# Minibinder variants against acetylglutamate kinase

The target is acetylglutamate kinase from Sphingomonadales.

Target sequence: MAIPVQPRTAPDADAIRSIALKTLNALPAEFRAHLGDVVLIVEEFVDEETLAALGIEHPLDLSGLYHGRPVGDKSSMESGALPDRIHLYRRAILEEWIETGIGLDELVAHVMIHEVGHHFGLSDADMHALEDMVGDA

Starting binder: SRRERNRRKLRKLISKLREIAEKHGLSPTIFRFIDWLEENADGDPIPVLLALMILYYPIKAKYPEDVEEAMREL

A model of the two together, with the target as the first chain:
Amino acid sequence: MAIPVQPRTAPDADAIRSIALKTLNALPAEFRAHLGDVVLIVEEFVDEETLAALGIEHPLDLSGLYHGRPVGDKSSMESGALPDRIHLYRRAILEEWIETGIGLDELVAHVMIHEVGHHFGLSDADMHALEDMVGDA
Amino acid sequence: SRRERNRRKLRKLISKLREIAEKHGLSPTIFRFIDWLEENADGDPIPVLLALMILYYPIKAKYPEDVEEAMREL
């Protein structure tokens, strides 16, 4: 039996980013092309301004955030607007990881899935229904 | 088991999405996504979920009543 060697420090932003990219790359290229232009950003915490705007009291309560307009409104090519962004908040993700005991790869993938759902404009109810069918016991 | 029941519901949803796609004559790309989901439904849940969300969105956006009916029948 092989036991993975744990690093001496907590997983860093690059570890989180690698898992998030692996999640997206698990799709065939045709599916990934359909996602469109989205920039992936890994940060330690959400900033105070964004917390206040969202009415969230503690930065550890926000593991990810979609920032931009839904995909359905992106047929226009005339924009000079910034690309849509998916933020992953490392410290919140790590806190949830420790609290739940879920594997880190799985947790990061689920945060990514949730934000991709928001990018496409799916409701939380839609996302929960789909998640329930796929494999959460 | 619960896992088997969930997998059966997933395959039923994929089948219903194919019916909607056939009814409305959707693009060959949509059918390739459905084909991939049918082939991979029992595999790694992460890419299956992503693919399902990518497929589900354009169908629901255009045919919300068909999708709502499909979800009720699962």

All structures and binding effects here are computed predictions that would need testing at the bench.

## 1. F33M

F33M is predicted to strengthen binding. In the binder's second helix, Phe33 lies against target Glu30, Phe31 and His34. Methionine keeps the latter two contacts, while binder Thr29 picks up Glu30 and binder Pro58 reaches His34. A flexible hydrophobic chain probably fits beside those two target rings more easily than a third ring does. This mutant becomes the parent, the running best on which further replacements are made.

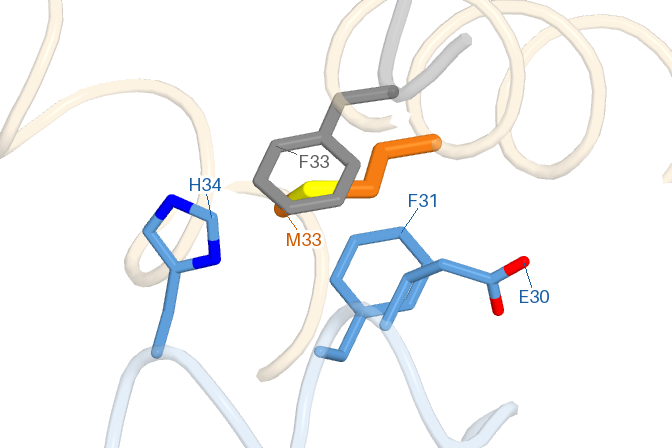
F33M beside target Glu30, Phe31 and His34, with the old side chain gray, the new one orange and target residues blue. The close-ups each come from a single predicted structure, whose polar contacts are dashed; the discussion ignores those that don't recur across predictions.

## 2. M33Y+L50T+Y57K

This mutant is modelled to bind about as tightly as the parent, which stays. Binder Tyr33 adds a hydrogen bond to target His34. In helix 3, Thr50 trades target Ile113 for Phe31, and Lys57 leaves target Val71 and Phe120 for Leu122 and a hydrogen bond to the Gly121 backbone. The new polar contacts may offset lost hydrophobic ones, but the three effects cannot be separated.

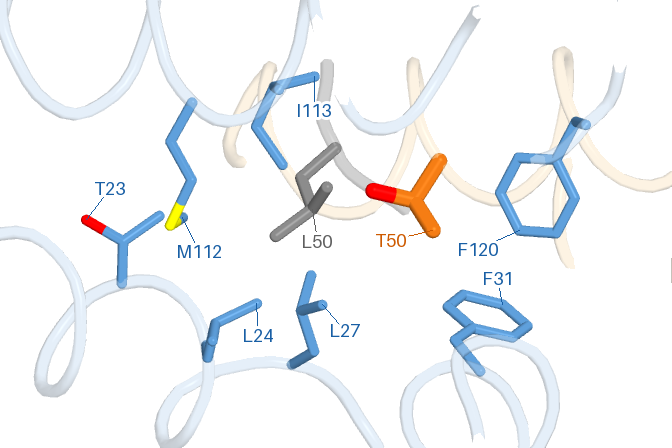
L50T with nearby target residues, including Leu27, Phe31 and Ile113.

## 3. I46V+L50N+L74F

Introducing these replacements sharply decreases predicted affinity, so none is kept. Binder Val46 only grazes target Ala109, which isoleucine contacts properly, and Asn50 loses target Leu27. At the binder's C-terminus, Phe74 still meets target Met133. Placing a polar amide among hydrophobic side chains is a plausible cost, although L50N is not tested alone.

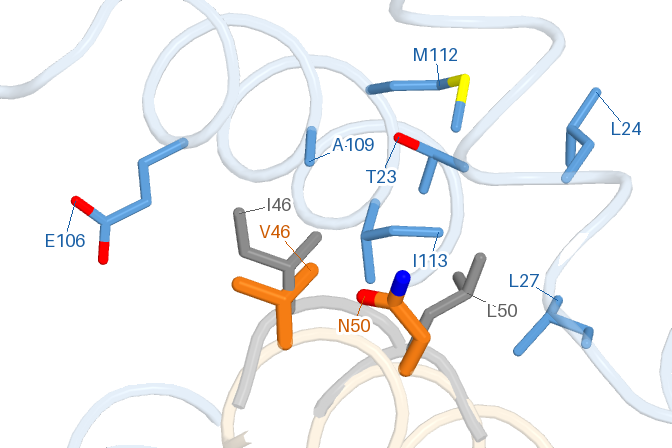
L50N and I46V near target Leu27, Glu106, Ala109 and Ile113.

## 4. L37M

The prediction for L37M is impaired binding. Leu37, in binder helix 2, just brushes target Phe31, and methionine finds no lasting partner. Binder Arg2 gains a salt bridge to target Asp136, but binder Arg7 and Leu10 both lose contacts with target Val134. The effect may be indirect, through how the binder's helices settle together. Leu37 stays.

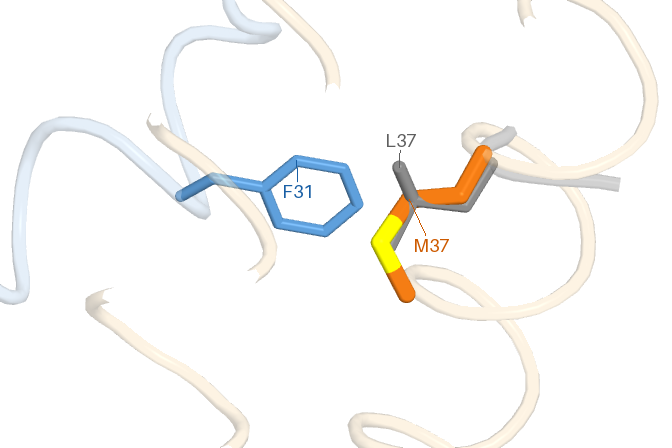
L37M beside target Phe31.

## 5. A70L

With A70L, computed binding drops, and the parent is retained. Neither side chain at this helix 4 position steadily touches the target. Even so, binder Met71 loses target Met133, binder Tyr56 loses target Leu130, and binder Arg7 loses its hydrogen bond to the target backbone at Val134. The extra bulk may nudge neighbouring interface residues out of place.

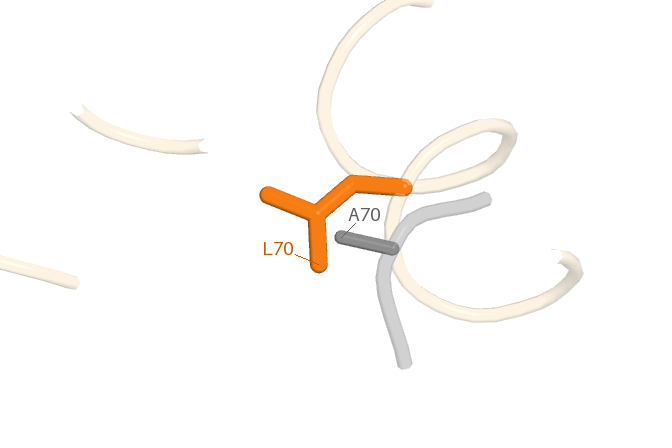
A70L, with no target residue close enough to draw.

## 6. R32I

What R32I does to predicted binding is strengthen it. Arg32, in binder helix 2, forms a salt bridge with target Glu30, whereas isoleucine simply rests against that residue. Exposed salt bridges often contribute little, because both charges are already well hydrated and a long side chain must give up mobility. Close contact with Glu30 may be worth more here. R32I joins the parent.

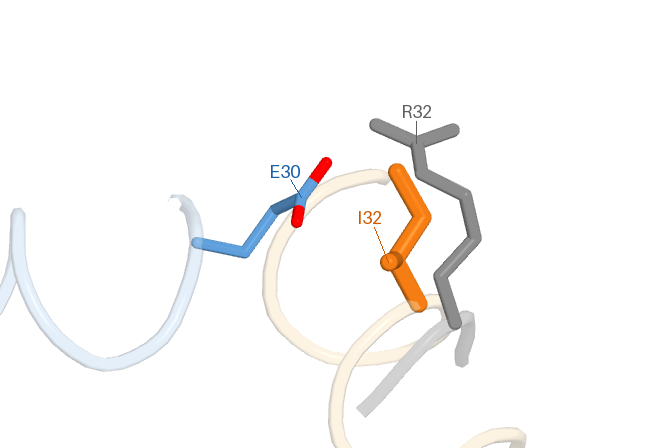
R32I beside target Glu30.

## 7. L49I

The L49I mutant is expected to bind more loosely than the parent and is set aside. Leu49, in binder helix 3, spans target Ile113, Leu130, Glu131 and Val134. Isoleucine loses Leu130, and binder Trp36 and Ile54 lose target Leu27 and Leu35, respectively. Since the two side chains are isomers, the likely issue is shape: isoleucine branches closer to the backbone.

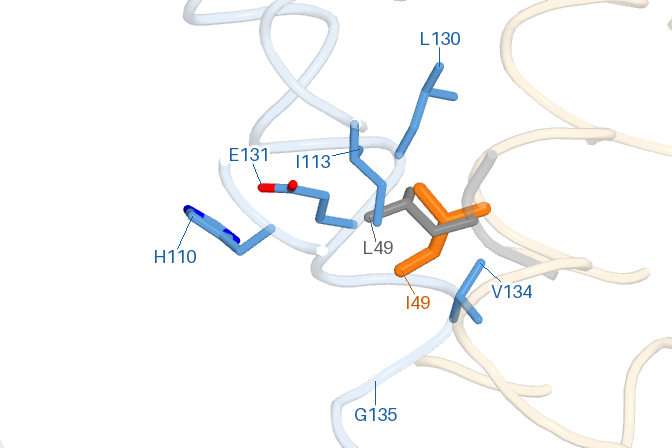
L49I among target residues including Ile113, Leu130, Glu131 and Val134.

## 8. M33Y+A51W+L74W

Introducing these three aromatics greatly decreases predicted affinity, and the parent stands. No reliable binding arrangement emerges, so there are no new contacts to interpret. In the parent, binder Met33 and Ala51 both touch target Phe31, and binder Leu74 touches target Met133. Tryptophan in a space occupied by alanine could crowd the interface, but that remains a guess.

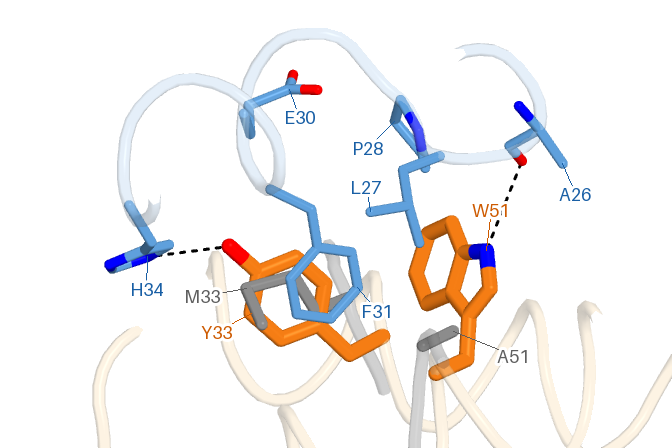
M33Y and A51W near target Leu27, Pro28, Glu30, Phe31 and His34.

## 9. A51G+Y57G+D66E

For this combination, the calculation gives improved binding. In binder helix 3, Gly51 only skims target Phe31, where alanine makes solid contact, and Gly57 largely gives up tyrosine's hold on target Val71 and Phe120. Position 66 stays off the interface. Meanwhile, binder Leu37, Pro47 and Met53 gain target Phe31, Leu27 and Leu130, respectively.

Glycine usually destabilizes helices, but removing bulk may let the surrounding residues seat better. No single replacement can take the credit, and all three are carried forward.

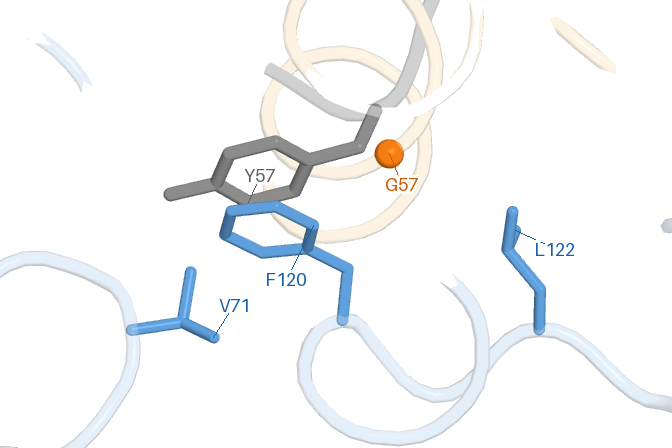
Y57G beside target Val71, Phe120 and Leu122.

## 10. N6V+R7M+W36L

Predicted binding falls steeply with this set, which is discarded. In binder helix 1, Val6 cannot make asparagine's hydrogen bond to the backbone of target Asp132, and Met7 loses a faint contact with target Met133. In helix 2, Leu36 keeps target Phe31 and gains Glu30, but misses Leu27 and Pro28, which tryptophan's broad ring covers. Both the lost hydrogen bond and the reduced coverage could matter.

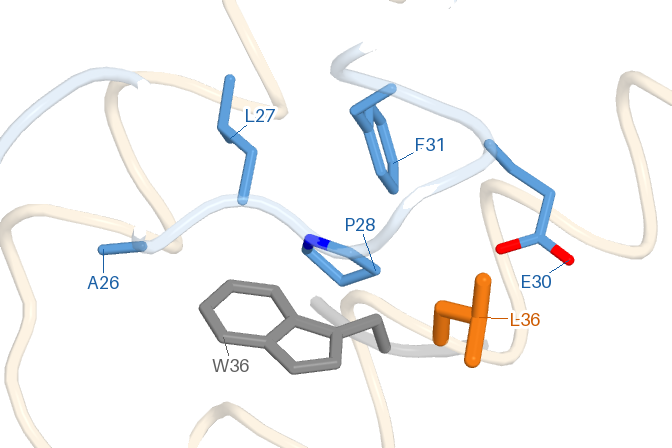
W36L near target Ala26, Leu27, Pro28, Glu30 and Phe31.

## 11. W36Y+L50M+P58E

Together, these replacements weaken modelled binding, so the parent is unchanged. Binder Tyr36 loses target Leu27, and Met50 gives up target Thr23 and Leu24 while reaching Val116. Binder Glu58 adds a hydrogen bond to target His34. That gain apparently fails to cover the thinner contact around target Leu27, though the individual contributions are unresolved.

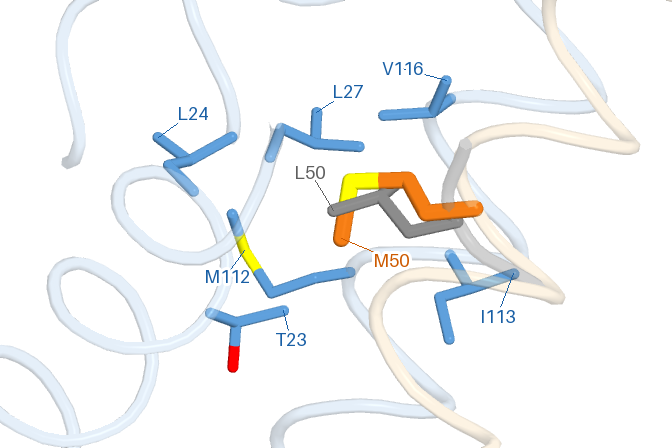
L50M among target Thr23, Leu24, Leu27, Met112, Ile113 and Val116.

## 12. M33F

Restoring phenylalanine gives a looser predicted binder than the parent. Both side chains touch target Glu30, Phe31 and His34, but binder Thr29, Trp36 and Leu37 lose target Glu30, Leu27 and Phe31, respectively. This agrees with the first mutant and suggests that the rigid ring hinders its helix 2 neighbours. Met33 stays.

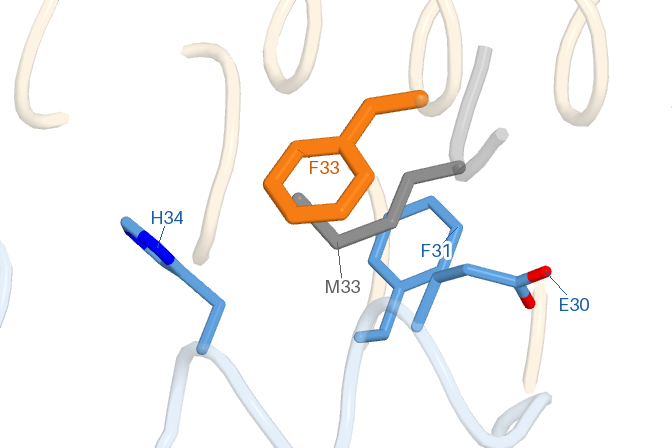
M33F beside target Glu30, Phe31 and His34.

## 13. P58L

Introducing P58L leaves computed affinity essentially unchanged. In binder helix 3, leucine keeps proline's contact with target Phe120 and adds His34. Binder Ile46 gains target Ala109 and Ile113, while binder Pro47 and Met53 lose target Leu27 and Leu130, respectively. It looks like an even trade, and the parent keeps Pro58.

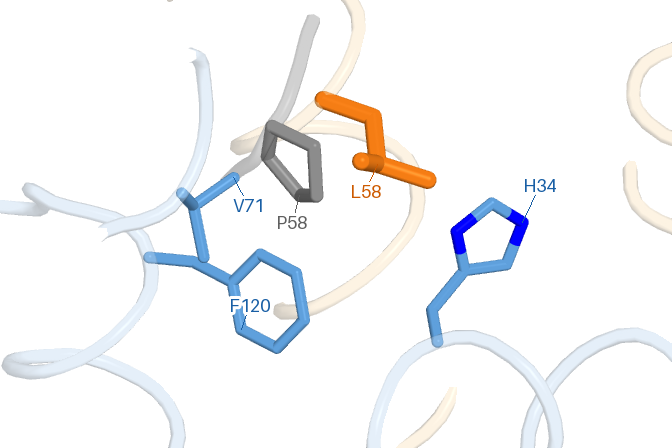
P58L near target His34, Val71 and Phe120.

## 14. G57T

The modelled result for G57T is poorer binding, so Gly57 remains. Binder Thr57 makes fuller contact with target Phe120 and Leu122, but neighbouring Pro58 shifts from target Phe120 to His34. Threonine's branch near the backbone may be awkward here. Size alone is a doubtful explanation, since the earlier mutant carrying lysine does no better than its parent with the bulkier tyrosine.

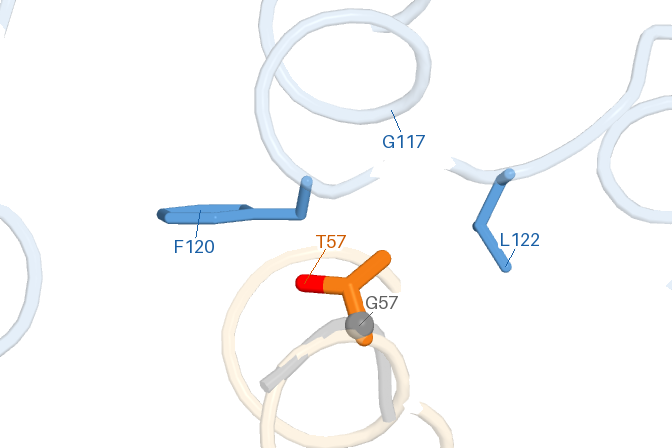
G57T beside target Gly117, Phe120 and Leu122.

## 15. I32K

Given I32K, predicted binding stays level, and Ile32 is kept. Lysine leans on target Glu30 as isoleucine does, without a salt bridge, and binder Lys60 gains target Leu122. Positive charge thus seems acceptable at position 32, with lysine's methylene groups perhaps standing in for isoleucine.

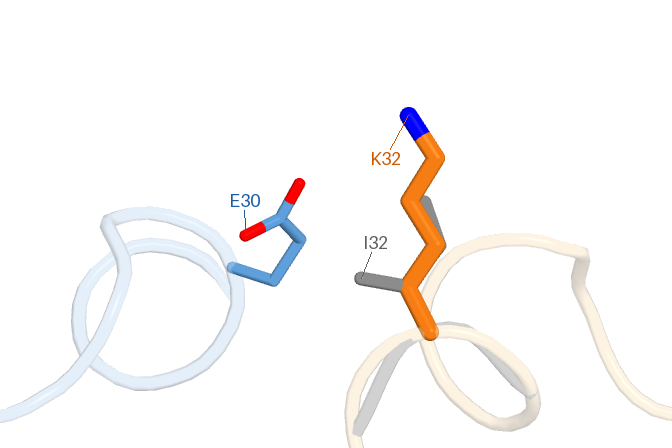
I32K beside target Glu30.

## 16. L74M

L74M leaves expected binding about where it is. The binder's terminal leucine rests on target Met133, while methionine makes only glancing contact, and nothing else shifts. This contact at the chain's end probably contributes little. The parent retains Leu74.

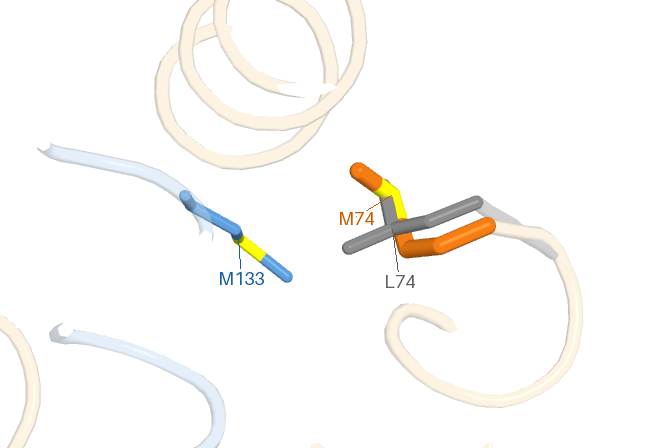
L74M beside target Met133.

## 17. L50F

The L50F mutant is predicted to bind about as tightly as the parent. Binder Phe50 keeps target Thr23, Leu24, Leu27 and Ile113 and extends to Met112 and Val116, while binder Pro47 loses target Leu27. This hydrophobic patch appears to have room for a ring without rewarding it, and Leu50 stays.

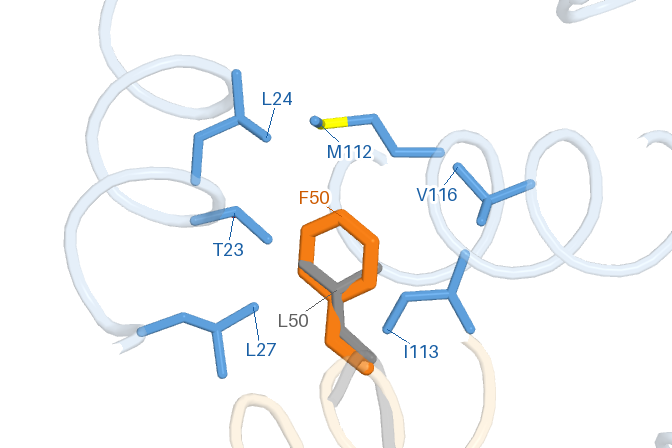
L50F among target Thr23, Leu24, Leu27, Met112, Ile113 and Val116.

## What this target wants from a binder

The best design overall is mutant 9, carrying R32I+F33M+A51G+Y57G+D66E. It is predicted to bind far better than the start, with a confidently modelled interface.

Final binder: SRRERNRRKLRKLISKLREIAEKHGLSPTIFIMIDWLEENADGDPIPVLLGLMILYGPIKAKYPEEVEEAMREL

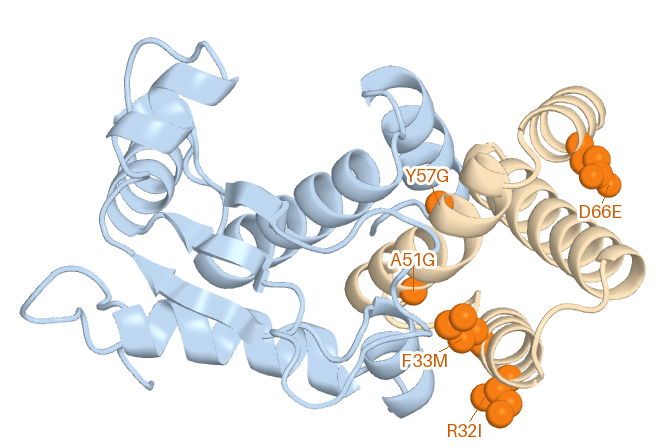
The final complex, with the target pale blue, the binder pale orange and side chains that differ from the start as orange spheres.

The predictions favor a largely hydrophobic interface centred on binder helix 3. Leu49 and Met53 bridge target Ile113 and Leu130, Leu50 reaches target Leu24 and Leu27, and Ile54 covers target Phe31, His34 and Leu35. Position 49 prefers leucine to isoleucine, whereas position 50 accepts leucine or phenylalanine. Glycine beats threonine at 57, while glycine at 51 is supported only in combination.

On binder helix 2, they favor flexible methionine at 33 and isoleucine or lysine at 32, facing the target's Glu30 to His34 stretch. Broad Trp36 also looks worth keeping, though it is only replaced alongside other residues.

Around the edge, binder Leu10, Leu13 and Met71 gather on target Met133, binder Asn6 hydrogen-bonds to the target backbone at Asp132, and binder Lys60 pairs with target Asp126. None of these is tested alone.

The predictions argue against methionine at binder position 37 and leucine at 70, even though neither steadily contacts the target. More tentatively, they disfavor asparagine at 50 and tryptophan at 51. Overall, they favor side chains that let their neighbours fit, since extra contact at one position repeatedly brings no predicted gain.